Designing a nanobody against ribonuclease VapC

The nanobody covers a mostly helical surface of ribonuclease VapC from an unclassified Candidatus Omnitrophota bacterium. Aromatic and aliphatic side chains lie there among arginines, glutamates and a lysine, and loops contribute a tryptophan and a tyrosine.

Target sequence: MTFLDTNVILRYFVWDDPVKGERARRLFARIHAGRERVMTSVLVVAEVVWVAESQYGYPKVKLIELLQRFLNTPNLEIDRKDLLLAAVNLFELQPIDFIDAYHAVLMQTLGIQQIYSYDTDFDHVAGLRRIEP

Starting nanobody: QVQLVESGGGLVQAGGSLRLSCAASGSVTSFDIFGWYRQAPGKQRELVAAINGIDITNYADSVKGRFTLSRDNAKNTVYLQMNSLKPEDTAVYYCNVGFGGDYWGQGTQVTVSS

This is the structural model for those sequences.
Amino acid sequence: MTFLDTNVILRYFVWDDPVKGERARRLFARIHAGRERVMTSVLVVAEVVWVAESQYGYPKVKLIELLQRFLNTPNLEIDRKDLLLAAVNLFELQPIDFIDAYHAVLMQTLGIQQIYSYDTDFDHVAGLRRIEP
Amino acid sequence: QVQLVESGGGLVQAGGSLRLSCAASGSVTSFDIFGWYRQAPGKQRELVAAINGIDITNYADSVKGRFTLSRDNAKNTVYLQMNSLKPEDTAVYYCNVGFGGDYWGQGTQVTVSS
């Protein structure tokens, strides 16, 4: 079992470095074939999305497609992958960023209906009530 | 699943040009990362050019300035325009989609005669 760090996943997503991109492709080919088992965290996924969006300018529609394919990679373990997949769906349907979509899904799972936030994007999420401190 | 079909290979004299096409079908979209690779007899397969989901291209040093990779998203097709061909470019050329799986075409032969 090996942990995947943000920078390896970014080379695979973005391919801004052809040497590291090719090495990442080969690693993911081994993962898909079942020759490697890997894990990562929700925090790594969130960082990858944020960097791809803010530093590389990936639009939401492309981020959604990349996330769906990445999260469905066989032999890749992520704690609460179910929440990540639900967050991708909410990210697609609502004008909120991916991190906020994840937290909205987490709140729904935990039965938490109120959030202290200055971000009015949460007003678009059914079943959540945004309050300001 | 992704299916990739290369075409456009053939025999050409040194200094000539060829345009390779890779038609993709199945689960492909405009975000996919396409690569062209080549393998000469007795050599390892090597990256020639790649295009990412936001249309940034990268080239092997040996082909920079001579080869141009482009994409037609409406047709899910990528093109490799190969100009100023040299005998050293002789190889089987393969198209690859390496994200969300590792998918390869059957290859197309390019032969550059001196």
């Amino acid at each position: 079992m090996t942990f995947l760090d943000t920078n390896v996943i970014l080379r695979y997503f973005v391919w801004d470095d052809p040497v590291k991109g090719e090495r990442a492709r080969r690693l993911f080919a081994r993962i898909h074939a079942g020759r490697e088992r890997v894990m990562t965290s929700v925090l790594v996924v969130a960082e990858v999305v944020w960097v791809a969006e803010s530093q590389y300018g990936y639009p939401k529609v492309k981020l959604i497609e990349l996330l769906q394919r990445f999260l469905n990679t066989p032999n890749l373990e992520i704690d609460r992958k179910d929440l990540l997949l639900a967050a991708v769906n909410l990210f697609e349907l609502q004008p909120i960023d991916f991190i906020d979509a994840y937290h909205a899904v987490l709140m729904q799972t935990l039965g938490i209906q109120q959030i202290y936030s200055y971000d009015t994007d949460f007003d678009h999420v059914a079943g959540l009530r945004r309050i300001e401190p | 699943q992704v299916q990739l079909v290369e075409s456009g290979g053939g025999l050409v004299q040194a200094g000539g040009s060829l345009r390779l096409s890779c038609a993709a079908s199945g689960s492909v979209t405009s975000f996919d990362i396409f690569g062209w690779y080549r393998q000469a007899p007795g050599k390892q397969r090597e990256l020639v050019a790649a295009i990412n989901g936001i249309d940034i291209t990268n080239y092997a040093d040996s082909v920079k300035g001579r080869f141009t990779l482009s994409r037609d998203n409406a047709k899910n097709t990528v093109y490799l325009q190969m100009n100023s061909l040299k005998p050293e470019d002789t190889a089987v050329y393969y198209c690859n989609v390496g994200f969300g799986g590792d998918y390869w075409g059957q290859g197309t032969q390019v032969t550059v005669s001196s």

All structures and binding effects here come from computation, not measurement. Numbering is sequential along each chain, not by an antibody scheme. Swapped residues belong to the binder and their contact partners to the target. Each design is built on the running best, which changes only when bettered.

1. Ser30→Asp + Gly101→Ala. In CDR1, Ser30 grazes target Lys62; in CDR3, the Gly101 backbone hydrogen-bonds to His32. This design is predicted to bind more weakly than the start. Asp30 gains a salt bridge to Lys62, but the His32 bond and one from binder Ser27 to Arg69 disappear, perhaps outweighing it.

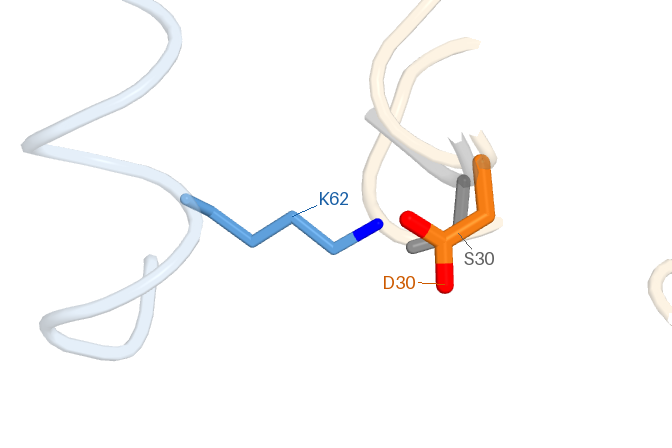
Ser30→Asp beside target Lys62, with the old side chain gray, the new one orange and the target blue. These views use one predicted model apiece and draw its polar contacts as dashes; the description keeps to bonds found in a majority of the models.

2. Ile56→Arg + Phe99→Trp. Ile56 in CDR2 has no steady partner, while Phe99 in CDR3 lies against target Tyr12, Phe13, Leu66 and Arg69. Here the swaps raise predicted binding, and both are carried forward. Arg56 only brushes target Tyr56, and Trp99 packs steadily against Arg69 alone. The gain may arise elsewhere, as binder Thr29 now bonds to Glu65 and binder Phe31 reaches Phe13.

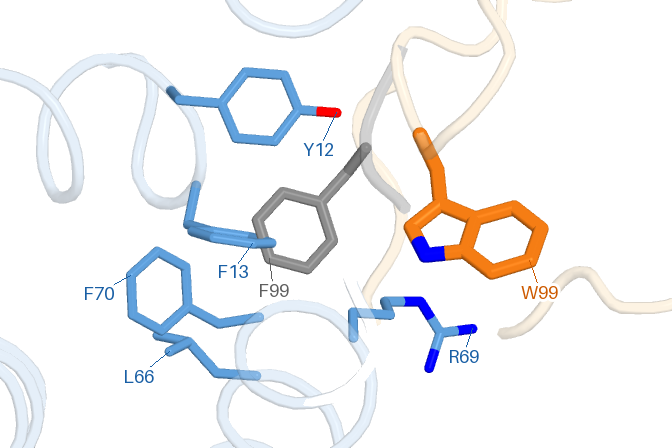
Phe99→Trp among target Tyr12, Phe13, Leu66, Arg69 and Phe70.

3. Gly98→Leu + Gly100→Glu. Both CDR3 glycines make backbone hydrogen bonds to target Tyr12. The swaps make modelled binding much weaker. Leu98 meets Trp15 and Arg25, and Glu100 meets His32, but both bonds vanish, suggesting that the side chains displace the loop.

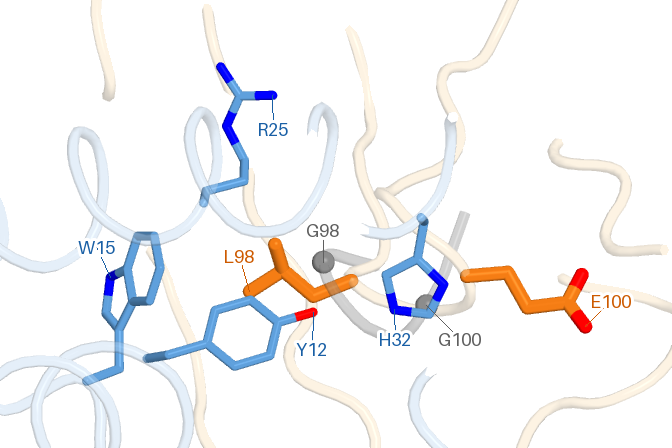
Gly98→Leu + Gly100→Glu with target Tyr12, Trp15, Arg25 and His32.

4. Phe31→Thr + Trp99→Phe. Phe31 in CDR1 touches target Phe13, Tyr58, Lys62, Glu65, Leu66 and Arg69; Trp99 touches Arg69. With these swaps, the computed association seems to hold, and the running best stays. Thr31 covers less surface while Phe99 recovers its earlier contacts, so the effects may cancel.

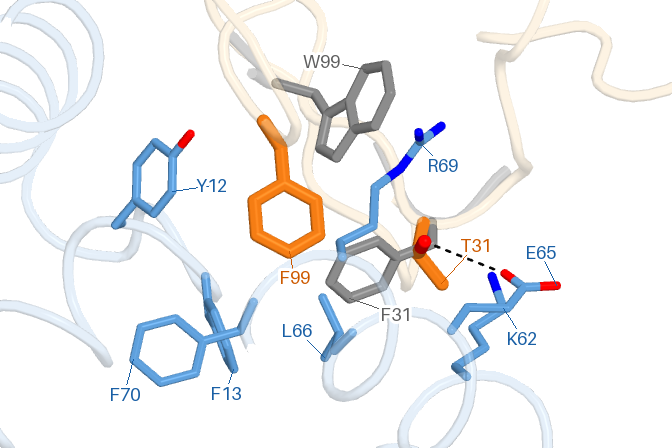
Phe31→Thr + Trp99→Phe with target Tyr12, Phe13, Glu65, Leu66 and Arg69.

5. Ser30→Glu + Asp32→Lys. Ser30 skims target Lys62, and Asp32, also in CDR1, forms a salt bridge with Arg69. This binder is expected to bind far more weakly than the running best. Glu30 hardly reaches Glu65, and Lys32 puts a positive charge beside Arg69, probably turning attraction into repulsion.

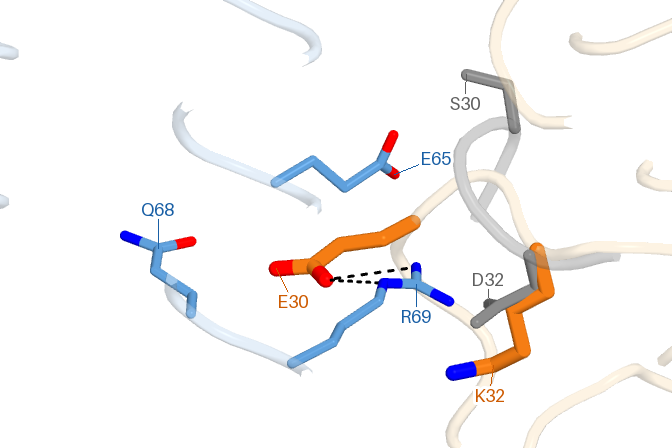
Ser30→Glu + Asp32→Lys near target Glu65, Gln68 and Arg69, with the old binder overlaid on the new pose.

6. Asp32→Asn + Gly98→Ser. Asp32 pairs with target Arg69, and the Gly98 backbone bonds to Tyr12. Here the swaps lower predicted binding. Asn32 still hydrogen-bonds to Arg69, and Ser98 trades its bond for packing against Tyr12 and Arg25. A neutral amide is probably an incomplete substitute for the charge.

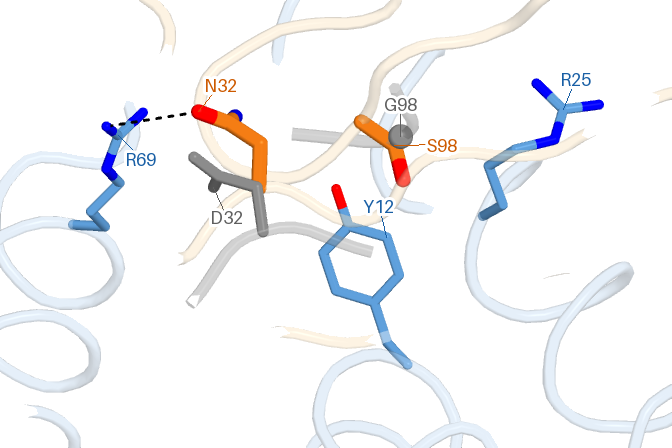
Asp32→Asn + Gly98→Ser with target Tyr12, Arg25 and Arg69.

7. Asp32→Met + Gly101→Ile. Asp32 holds the salt bridge to target Arg69, while Gly101 now only grazes His32. The pair makes computed binding much weaker. Ile101 rests against His32, but Met32 finds no steady partner, so the missing bridge is again a likely cause.

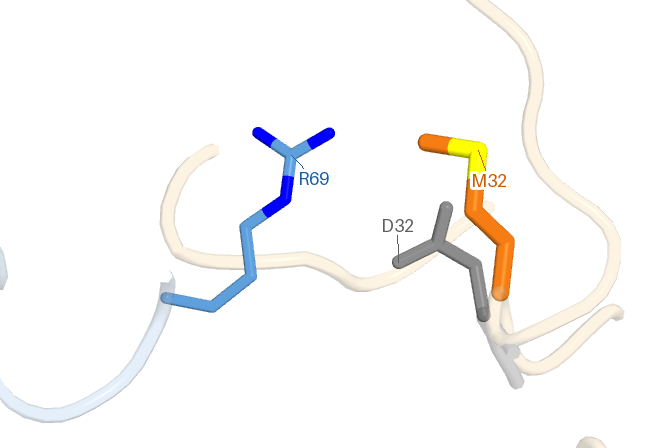
Asp32→Met beside target Arg69.

8. Gly53→Ser + Gly100→Ser. The backbone of Gly53 in CDR2 bonds to target Lys62, and that of Gly100 to Tyr12. With these serines, the modelled association seems to deteriorate. Ser53 keeps its bond, whereas Ser100 loses its own and scarcely touches His32, perhaps too little in return.

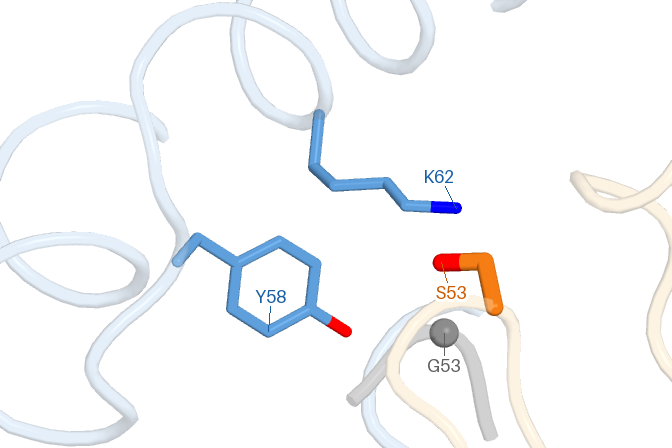
Gly53→Ser near target Tyr58 and Lys62.

9. Thr29→Glu + Phe31→Met. Thr29 in CDR1 hydrogen-bonds to target Glu65 and Arg69, within the broad patch that Phe31 covers. This design is predicted to bind more weakly than the running best. Glu29 merely leans on Arg69, and Met31 retains only Tyr58, Glu65 and Leu66. Lost bonds and reduced packing may both contribute.

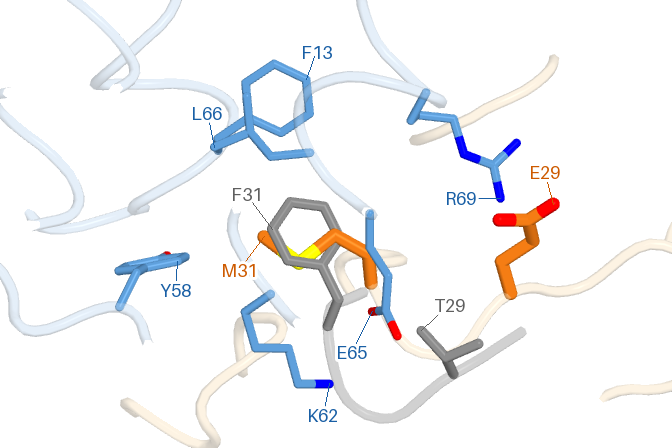
Thr29→Glu + Phe31→Met with target Phe13, Tyr58, Lys62, Glu65, Leu66 and Arg69.

10. Ile33→Asn + Ile54→Val. Ile33 in CDR1 sits against target Trp15, and Ile54 in CDR2 against Tyr58. Here the swaps sharply lower predicted binding. Both contacts survive, and Asn33 adds hydrogen bonds to the backbone of Tyr12 and Phe13. However, binder Phe31 loses Phe13, Tyr58 and Leu66, suggesting disturbed hydrophobic packing.

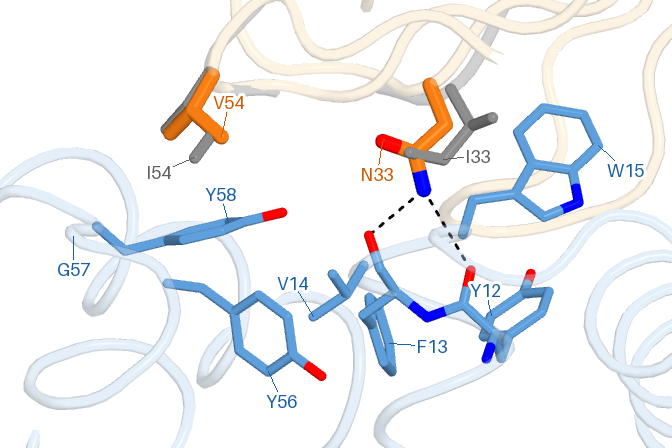
Ile33→Asn + Ile54→Val with target Tyr12, Phe13, Trp15 and Tyr58.

11. Phe31→Thr + Gly100→Ile. Phe31 covers the patch around target Glu65 and Leu66, and the Gly100 backbone bonds to Tyr12. The swaps make computed binding stronger, and both join the running best. Thr31 hydrogen-bonds to Glu65, Ile100 lies against Arg69, and binder Trp99 reaches Ile9. Backbone bonds from positions 98 and 100 to Tyr12 are lost, but the new packing plausibly compensates, since arginine's aliphatic stem suits a nonpolar neighbour. Neither swap can take sole credit.

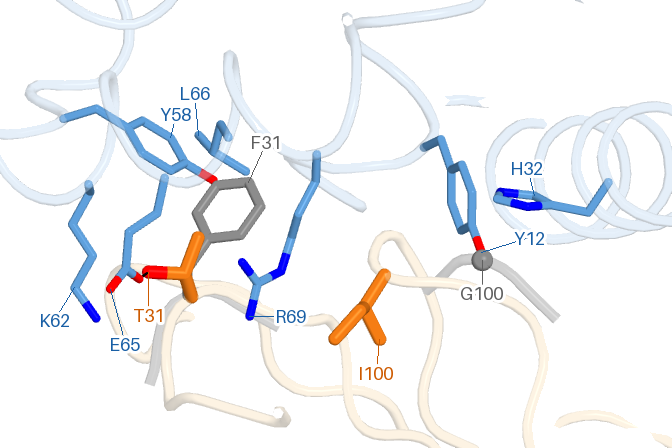
Phe31→Thr + Gly100→Ile with target Tyr12, His32, Glu65, Leu66 and Arg69.

12. Gly98→Asn + Ile100→Pro. Gly98 now only brushes target Tyr12, and Ile100 rests on Arg69. With this pair, the predicted association seems to deteriorate. Asn98 hydrogen-bonds to Tyr12, but Pro100 and binder Asp32 no longer pack against Arg69, which may cost more.

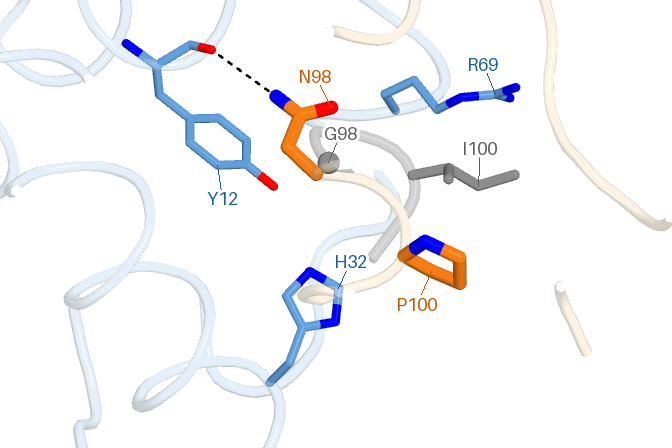
Gly98→Asn + Ile100→Pro with target Tyr12, His32 and Arg69.

13. Gly53→Arg + Tyr59→Gln. In CDR2, the Gly53 backbone bonds to target Lys62, and Tyr59 has no lasting contact. This binder is expected to bind far more weakly than the running best. Gln59 grazes Pro18, while Arg53 keeps the bond and reaches Tyr12, Phe13 and Leu66. Burying a charge among these hydrophobic residues is probably costly.

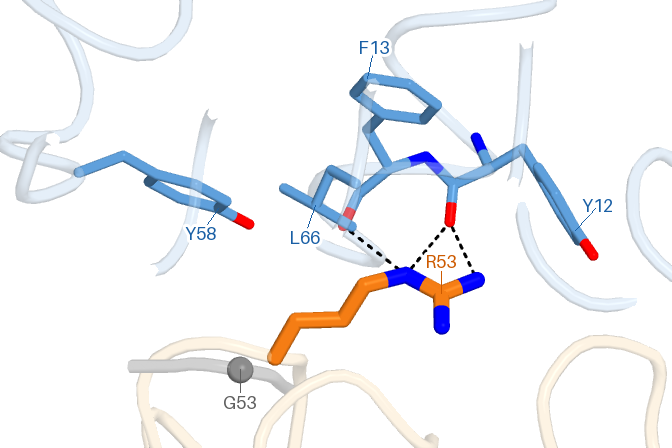
Gly53→Arg among target Tyr12, Phe13, Tyr58 and Leu66.

14. Ile33→Pro + Arg56→Tyr. Ile33 now contacts target Phe13 and Trp15, and Arg56 skims target Tyr56. Here the swaps lower modelled binding. The new tyrosine is just as peripheral as the arginine, while Pro33 keeps only Trp15, so the lost Phe13 contact may matter.

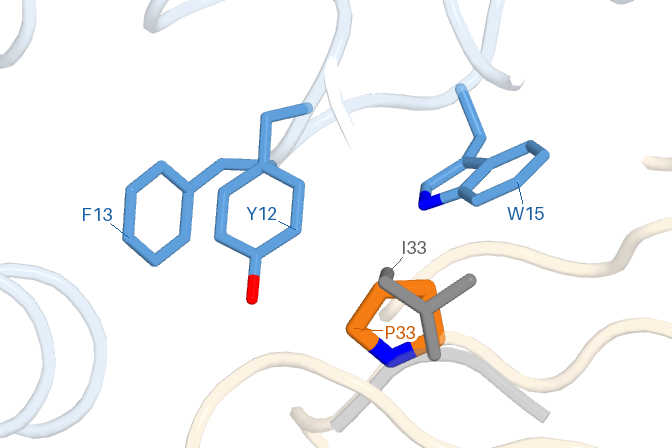
Ile33→Pro with target Tyr12, Phe13 and Trp15.

15. Arg56→Lys + Ile100→Ser. Arg56 lightly touches target Tyr56, and Ile100 lies against Arg69. The swaps make predicted binding much weaker. Lys56 has no steady partner, and Ser100 only grazes His32 and Arg69, probably being too small and polar to replace isoleucine.

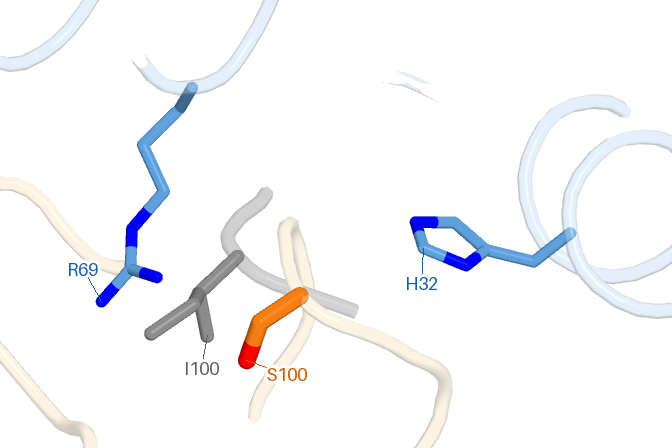
Ile100→Ser near target His32 and Arg69.

16. Ser30→Trp + Ile33→Val. Ser30 now hydrogen-bonds to target Lys62, and Ile33 touches Phe13 and Trp15. With these swaps, the computed association seems to deteriorate greatly. Val33 keeps both partners, but Trp30 loses the bond and makes only glancing contacts. Binder Thr31 also leaves Leu66, suggesting that CDR1 sits less snugly.

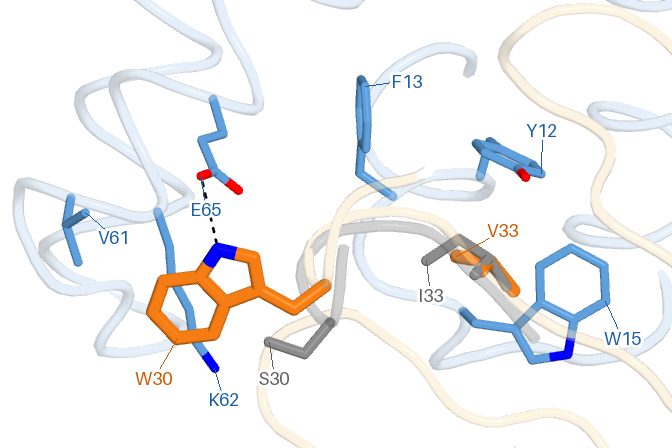
Ser30→Trp + Ile33→Val with target Phe13, Trp15, Lys62 and Glu65.

17. Ile33→Met + Ile54→Trp. Ile33 rests on target Phe13 and Trp15, and Ile54 on Tyr58. This design is predicted to bind far more weakly than the running best. Met33 loses Phe13, while Trp54 spreads across Phe13, Tyr58, Lys62 and Leu66. The large ring may crowd CDR1, where binder Thr29 and Ser30 lose their hydrogen bonds.

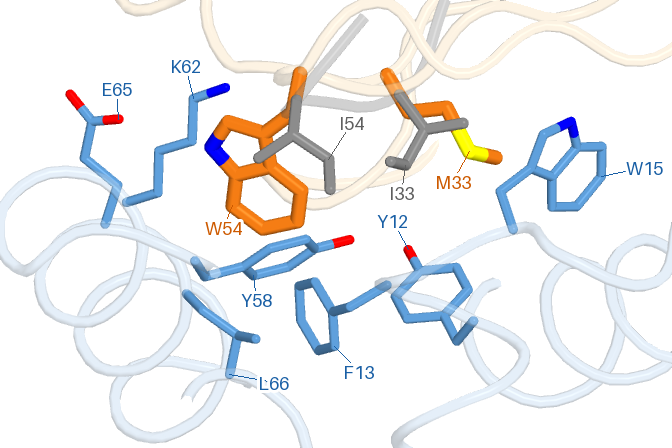
Ile33→Met + Ile54→Trp with target Phe13, Trp15, Tyr58, Lys62 and Leu66.

The best overall is design 11, carrying Phe31→Thr + Ile56→Arg + Phe99→Trp + Gly100→Ile. It is predicted to bind far better than the start, and its interface is modelled with confidence.

Final nanobody: QVQLVESGGGLVQAGGSLRLSCAASGSVTSTDIFGWYRQAPGKQRELVAAINGIDRTNYADSVKGRFTLSRDNAKNTVYLQMNSLKPEDTAVYYCNVGWIGDYWGQGTQVTVSS

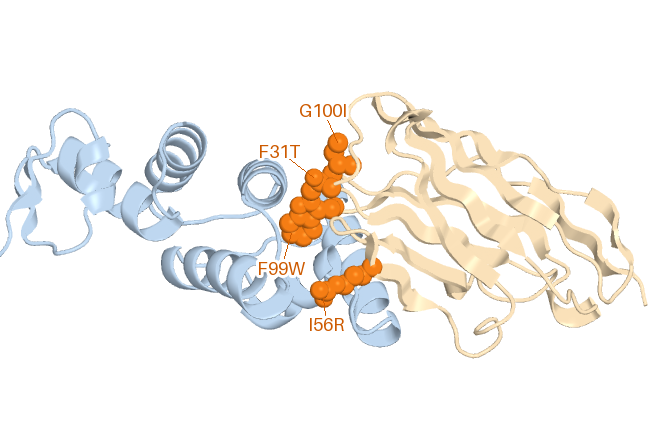
The final complex, with the target pale blue, the binder pale orange and the side chains that differ from the start as orange spheres.

Against this target, the predictions favor a hydrophobic centre edged by polar contacts. Binder Trp99 lies among target Ile9, Tyr12, Phe13, Phe28, Leu66, Arg69 and Phe70, although phenylalanine also covers much of that site. Binder Ile33 meets Phe13 and Trp15, with binder Leu47 and Ala50 also against Trp15, and Ile54 against Tyr58. Target Arg69 appears best served by an acid at binder position 32 and a nonpolar side chain such as isoleucine at 100. At the edge, the binder's small hydroxyl residues at 29 to 31 bond to Glu65 and Lys62, its Tyr37 bonds to Glu22 and Arg25, and its Asp102 forms a salt bridge with Arg25.

Because the swaps come in pairs, preferences at single positions remain inferences. The predictions disfavor designs that remove the charge of binder Asp32, replace Ser30 or Ile33, put a bulky ring at 54, or add side chains at Gly53, Gly98 or Gly101, even when those swaps create new contacts.